Biochemist: The target is a MerR family transcriptional regulator from Actinomyces.

Target sequence: MRIGDFAARAGLTARQVRHYTDTGLVPVIRLRNGYRDYDPADVERARRVHALIGVGLSCEQVRPLVGCLGSEETAVCPAARRALAARLAVVEERIESLRAIRRLLRDRLAATEPRRH

Starting nanobody, numbered sequentially: QLQLVESGGGLVQPGGSLRLSCAASGFTISSYDMAWVRQPHGKGLEYIATIRVYGGRTYYSDSVKGRFTISRDNAKNTLYLQMNSLKPEDTAMYYCARLGYPGSGNESYKGQGTQVTVSS

In silico complex, binder last:
């Protein structure tokens, strides 16, 4: 199918699908006229790619996972589970850093408040 | 050199059967998602059957589901399409295809095709 129909089925824009194709995340067949022809069977793969990008994985991190993302078995293959866990650890560390910054800001604001009795 | 060579096409009466073969060389067929695609004269390409690397899962278009079966023999590096209950609407050039990931340098490849004609 052409990119417009494929994108519509995947719930994505054509721009998003083109980006994923150009970065090695969604497969195609190239027609004789140079146009890309998408396999309807890859609609779910494209959805899963988009979901992984949405939680902050880079294209480089998703690329080795694309083979298992087309499976209809569990929502997440073991390699994708490991990538998600690693991403979560990074997010948790960032939350802790932000909590430390918030604490410092609250302390400084408290030190500048007018004196109360 | 990468090659996909289709064979097994021909003229068949409605209701008949054909078995298409696709011999691959230059790469290992079990390492890629593989498909049979067809193109009726003057029309666009239709994906009719796909077999995936992961899990060996197969997918079929609604137009052929229940009538066609994709399979592969990894020892012979060959992809097959068993076509049963053929209809005039199945008349097309049939291609064996390796799906490609352009951004990864894994280019798609499509063979030269084999003609299937279903005519009374």
């Amino acid at each position: 199918m052409r990119i417009g129909d494929f994108a519509a089925r995947a719930g994505l824009t054509a721009r998003q699908v083109r980006h994923y194709t150009d970065t090695g995340l969604v497969p195609v067949i190239r027609l004789r006229n140079g146009y890309r022809d998408y396999d309807p069977a890859d609609v779910e793969r494209a959805r899963r790619v988009h979901a992984l990008i949405g939680v902050g994985l880079s294209c480089e991190q998703v690329r080795p996972l694309v083979g298992c993302l087309g499976s209809e078995e569990t929502a997440v293959c073991p390699a994708a589970r490991r990538a998600l866990a690693a991403r979560l650890a990074v997010v948790e560390e960032r939350i802790e850093s932000l909590r430390a910054i918030r604490r410092l800001l609250r302390d400084r604001l408290a030190a500048t408040e007018p004196r109360r009795h | 050199q990468l090659q996909l060579v289709e064979s097994g096409g021909g003229l068949v009466q409605p209701g008949g059967s054909l078995r298409l073969s696709c011999a691959a060389s230059g790469f290992t067929i079990s390492s890629y998602d593989m498909a049979w695609v067809r193109q009726p004269h003057g029309k666009g390409l239709e994906y009719i059957a796909t077999i995936r690397v992961y899990g060996g899962r197969t997918y079929y278009s609604d137009s052929v589901k229940g009538r066609f079966t994709i399979s592969r023999d990894n020892a012979k590096n060959t992809l097959y399409l068993q076509m049963n209950s053929l209809k005039p609407e199945d008349t097309a050039m049939y291609y064996c295809a390796r799906l490609g990931y352009p951004g990864s340098g894994n280019e798609s490849y499509k063979g030269q095709g084999t003609q299937v004609t279903v005519s009374s």

Every structure and binding effect we discuss is computed, not measured.

What does R52->F + Y54->N + Y59->H do, in and beside the binder's CDR2?

Structural biologist: Predicted binding is far weaker. Originally, R52 forms a salt bridge with target D42, Y54 rests against target G67 and C68, and Y59 hydrogen-bonds to the target's G70 backbone. The variant cannot be placed reliably, and no single mutation can be blamed. The start remains our baseline.

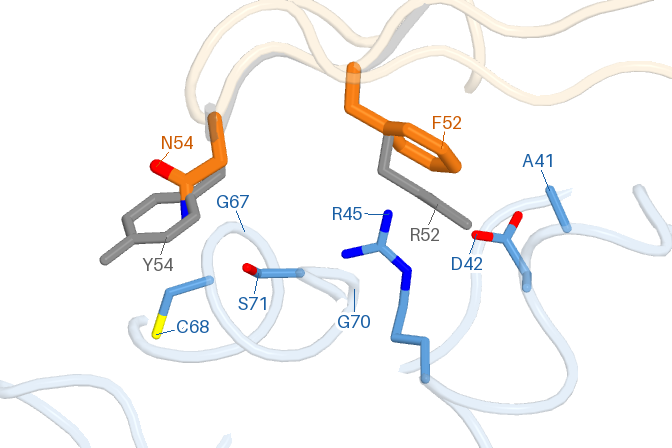
R52->F + Y54->N overlaid on the earlier pose, with old side chains gray, new ones orange, and target residues, including D42, G67 and C68, blue. Throughout, dashed lines are the polar contacts of just the one model drawn; the description keeps to bonds found in a majority of the models.

Biochemist: And D33->V, in CDR1?

Structural biologist: That variant is far less likely to bind, by the model. D33 pairs with R45 on a target helix, despite the like charge of target D42 nearby. Valine gives no dependable pose, plausibly because it cannot form that salt bridge.

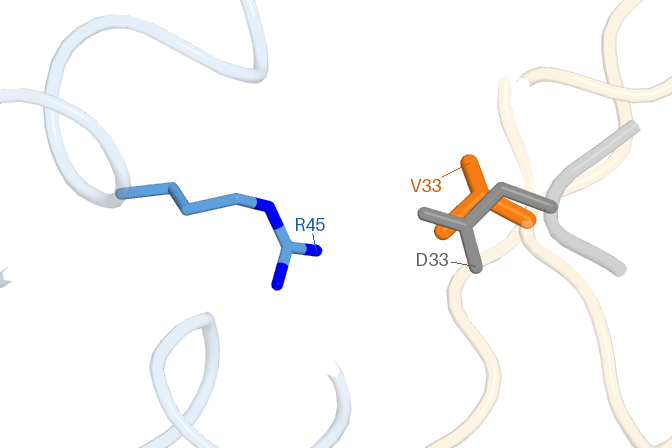
D33->V beside target R45.

Biochemist: What about R57->Y, in CDR2?

Structural biologist: It is expected to enhance affinity and becomes the baseline. Arginine lies against target E72, whereas tyrosine contacts target S71 and E73 and hydrogen-bonds to the latter. Binder Y59 also gains a bond to the target's E72 backbone, suggesting a better fit along this loop.

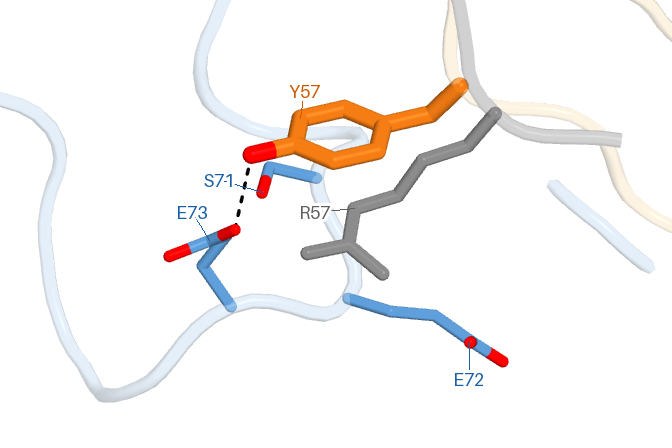
R57->Y with target S71, E72 and E73.

Biochemist: How does Y54->F + Y59->R + Y101->M fare?

Structural biologist: It is expected to be a much weaker binder, and its placement is uncertain. In the baseline, Y101 in CDR3 nestles against target G24 through P27 and V66, and hydrogen-bonds to target R45. Methionine lacks its ring and hydroxyl, though replacing the other two contacting tyrosines may matter too.

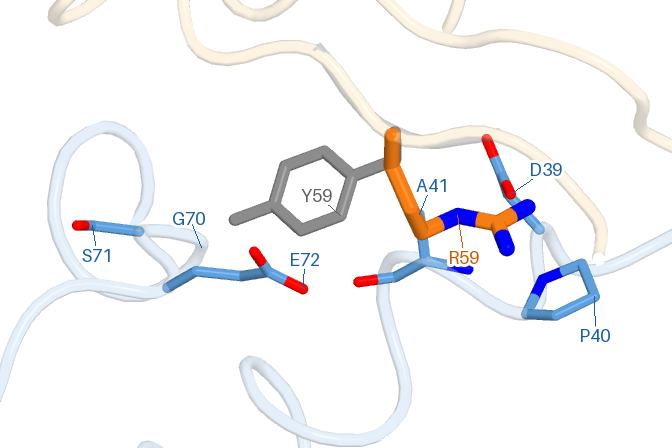
Y59->R superimposed on the earlier pose, near target A41, G70 and E72.

Biochemist: What happens with G103->H, in CDR3?

Structural biologist: Predicted binding is much weaker. Glycine's backbone bonds to that of target T21, while histidine only grazes target D22. Binder A97, L99 and S108 also lose contacts, so the added bulk probably disturbs the wider loop.

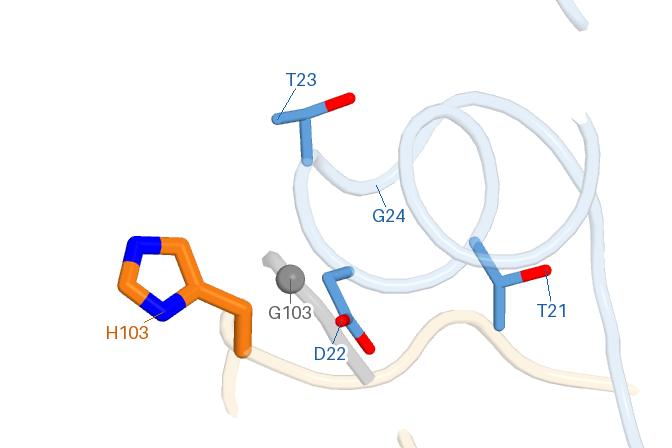
G103->H alongside target T21 through G24.

Biochemist: And R52->M + P102->L + S104->L?

Structural biologist: This step is expected to reduce affinity sharply, and no trustworthy pose emerges. It removes the charge that pairs with target D42 and the CDR3 proline seated against target T21, V28 and R36. S104 has little contact to lose, but the effects cannot be separated.

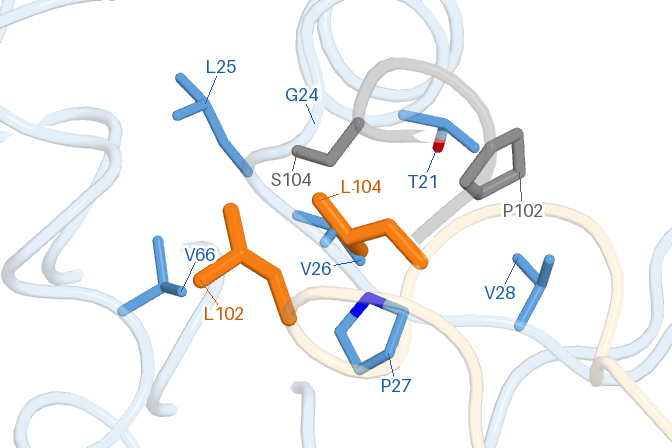
P102->L + S104->L laid over the earlier pose, near target T21, G24 and V28.

Biochemist: What does S108->M do, late in CDR3?

Structural biologist: By the model, the nanobody is much less likely to bind. Serine sits against I29 on a target strand and bonds to the neighbouring R30 backbone. The variant has no reliable pose; perhaps methionine is too long for so close an approach.

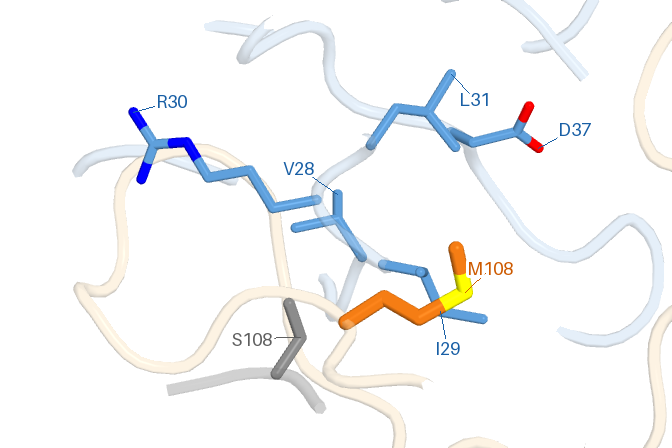
S108->M overlaid on the earlier pose, beside target I29 and R30.

Biochemist: How about P102->A?

Structural biologist: Predicted binding is weaker. Proline's packing against target T21, V28 and R36 gives way to glancing contacts, and binder Y59 loses its bonds to the target backbone. Gains elsewhere do not compensate. The rigid ring may help position the nanobody.

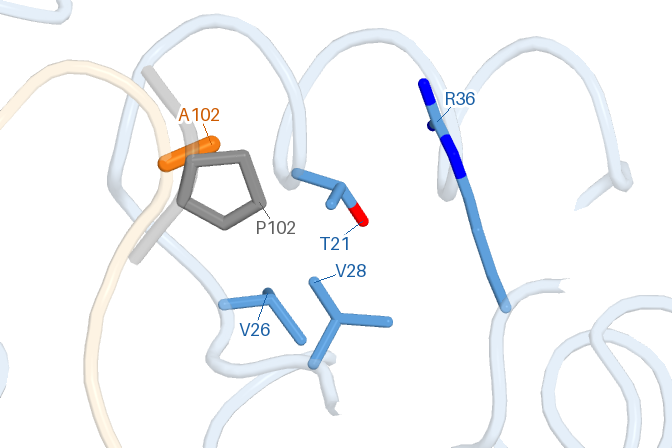
P102->A among target T21, V26, V28 and R36.

Biochemist: And G55->R, in CDR2?

Structural biologist: This is expected to be a stronger binder, and it becomes the baseline. Glycine has no steady partner, while arginine reaches target E73. That salt bridge seems to outweigh losing the bond from binder Y59 to target E72.

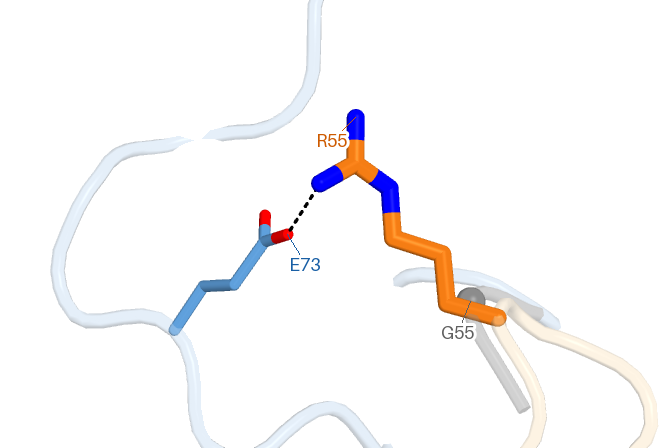
G55->R beside target E73.

Biochemist: What comes of D33->I + Y101->F + S104->N?

Structural biologist: The combination is expected to reduce affinity. I33 meets target P27, N104 bonds to target R63, and F101 keeps most of the ring's packing. However, target R45 loses both its salt bridge and its hydrogen bond to these positions, a plausible cause.

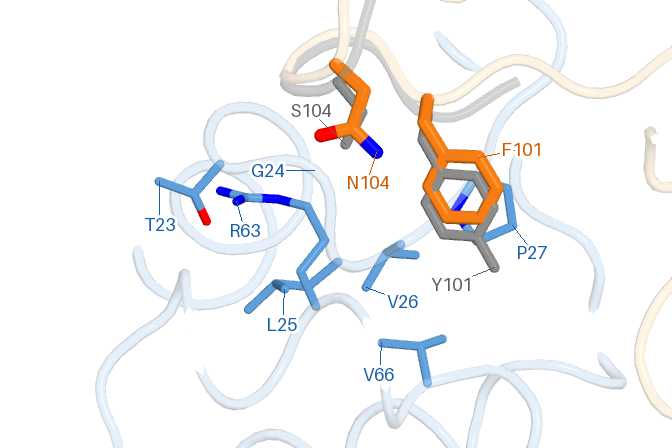
Y101->F + S104->N near target G24 through P27, R63 and V66.

Biochemist: What about Y32->F + V53->A + S108->G?

Structural biologist: Predicted binding is stronger, so all three join the baseline. Positions 32 and 53 make no lasting target contact before or after. G108 bonds backbone to backbone with target R30, and framework residue Y47 gains a hydrogen bond to target D37. Glycine may suit the tight approach to this strand, but its contribution is not isolated.

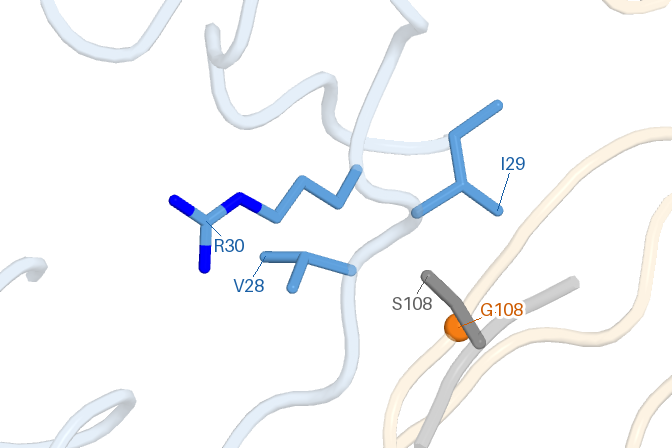
S108->G alongside target V28, I29 and R30.

Biochemist: How does Y57->N compare?

Structural biologist: Predicted binding is about the same, and the baseline stays. Asparagine merely brushes target S71 and gives up the bond to target E73. The contacts do not explain why this costs so little.

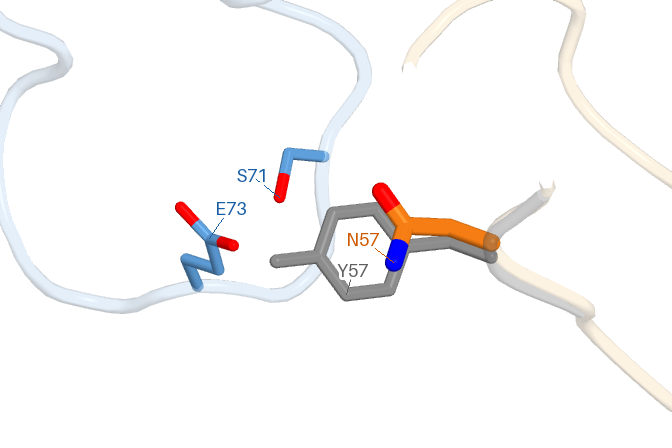
Y57->N with target S71 and E73.

Biochemist: And Y59->K?

Structural biologist: Expected affinity is essentially unchanged, so tyrosine stays. Lysine still lies against target A41 and E72, without tyrosine's bonds to the target backbone. Packing may therefore matter more here than hydrogen bonding.

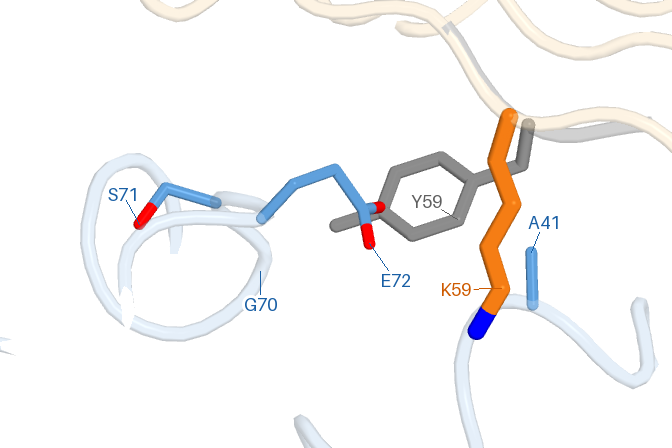
Y59->K near target A41, G70 and E72.

Biochemist: What does Y54->N + Y57->R + G103->A give?

Structural biologist: A design less likely to bind, by the model. N54 loses the ring's contacts with target G67, C68 and S71, and A103 trades the backbone bond to target T21 for contact with T23. A salt bridge from R57 to target E73 apparently cannot make up the difference.

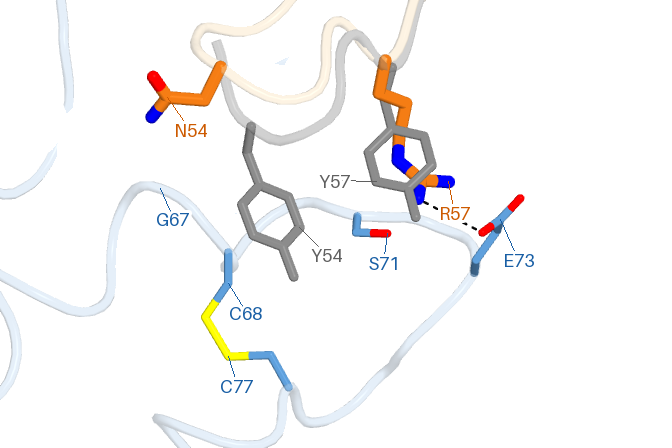
Y57->R + Y54->N with target G67, C68, S71 and E73.

Biochemist: How about G100->Y + S104->N + Y109->I, all in CDR3?

Structural biologist: This step is expected to reduce affinity. Y100 keeps the backbone bond to target V28 and adds packing, N104 bonds to target R63, and I109 loses a faint contact. Meanwhile, hydrogen bonds from binder Y47 to target D37 and from binder G108 to target R30 disappear, suggesting that the new contacts displace more useful ones.

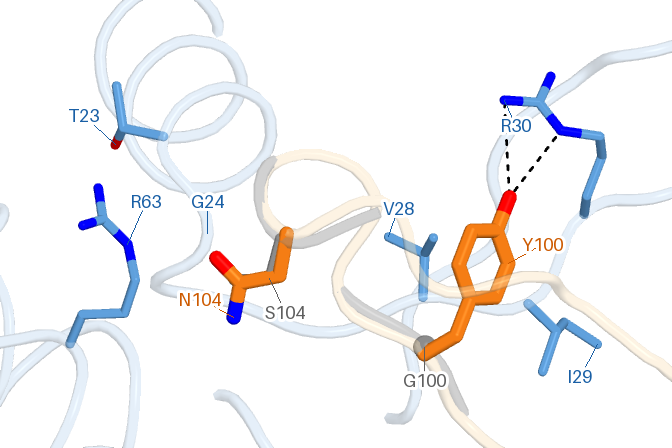
G100->Y + S104->N near target V28 through R30 and R63.

Biochemist: And Y59->L + G100->K + Y101->F?

Structural biologist: Predicted binding is far weaker. Much of the packing survives, as does position 100's backbone bond, but L59 cannot hydrogen-bond to target G70 and E72, nor F101 to target R45. Binder Y47 and G103 also lose bonds to the target backbone, so the damage may be cumulative.

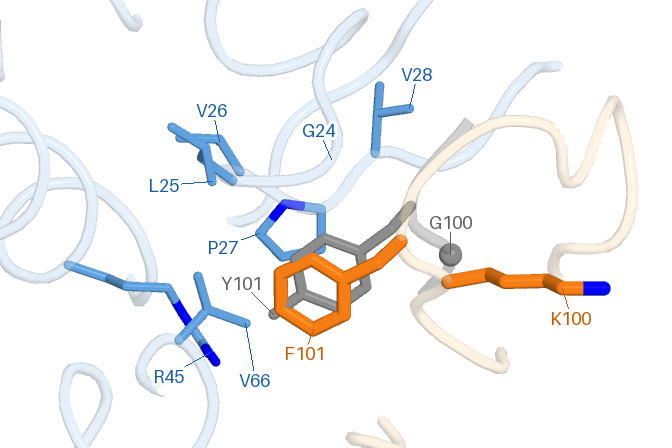
Y101->F + G100->K among target P27, V28, R45 and V66.

Biochemist: What does S104->N do alone?

Structural biologist: The model finds it about as likely to bind, and it is not kept. Serine skims target G24 and R63; asparagine holds no steady contact, and binder G103 loses its bond to target T21. This suggests that the other mutations drive the declines in the steps containing N104.

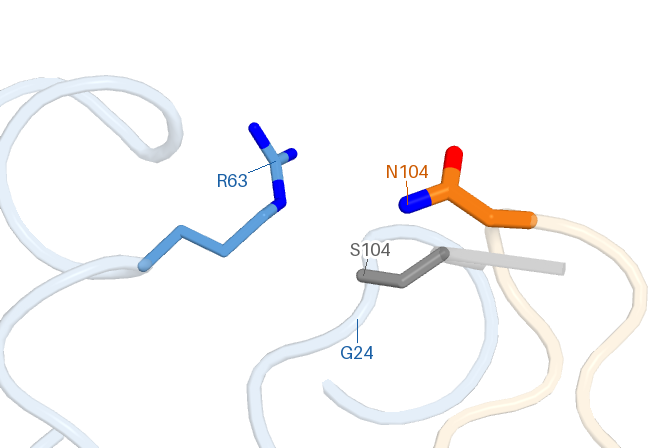
S104->N with target G24 and R63.

Biochemist: Which design ranks highest overall?

Structural biologist: The one carrying Y32->F + V53->A + G55->R + R57->Y + S108->G. Its predicted binding is far stronger than the start's, and its interface is confidently modelled.

Its sequence: QLQLVESGGGLVQPGGSLRLSCAASGFTISSFDMAWVRQPHGKGLEYIATIRAYRGYTYYSDSVKGRFTISRDNAKNTLYLQMNSLKPEDTAMYYCARLGYPGSGNEGYKGQGTQVTVSS

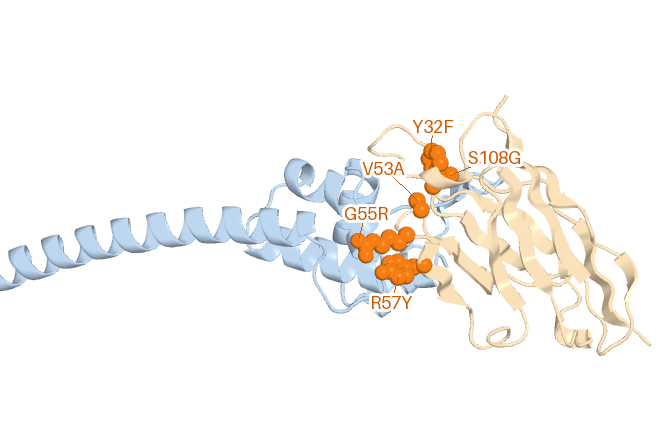
The whole final complex, target pale blue and binder pale orange, with side chains that differ from the start as orange spheres.

Biochemist: So what does this target want from a binder?

Structural biologist: The predictions favor complementary charges at the target's D42 and R45, supplied by binder R52 and D33. They favor tyrosine at binder 101, its ring covering target G24 through P27 and its hydroxyl reaching R45. Binder Y47 and T50 add hydrogen bonds to target D37 and D39.

In CDR3, they favor proline at 102 and glycines at 100, 103 and 108, where the two backbones meet. Around CDR2, they favor Y54 for packing and arginine at 55, although its salt bridge to target E73 does not persist in the final model. Tyrosine beats arginine at binder 57, with asparagine tolerated, as are lysine at 59 and asparagine at 104.

They argue against bulk at binder 103 or 108, a hydrophobic residue at 33, and alanine at 102. Replacing binder R52, Y54, G100 or Y101 also looks risky, though that evidence comes only from combined mutations.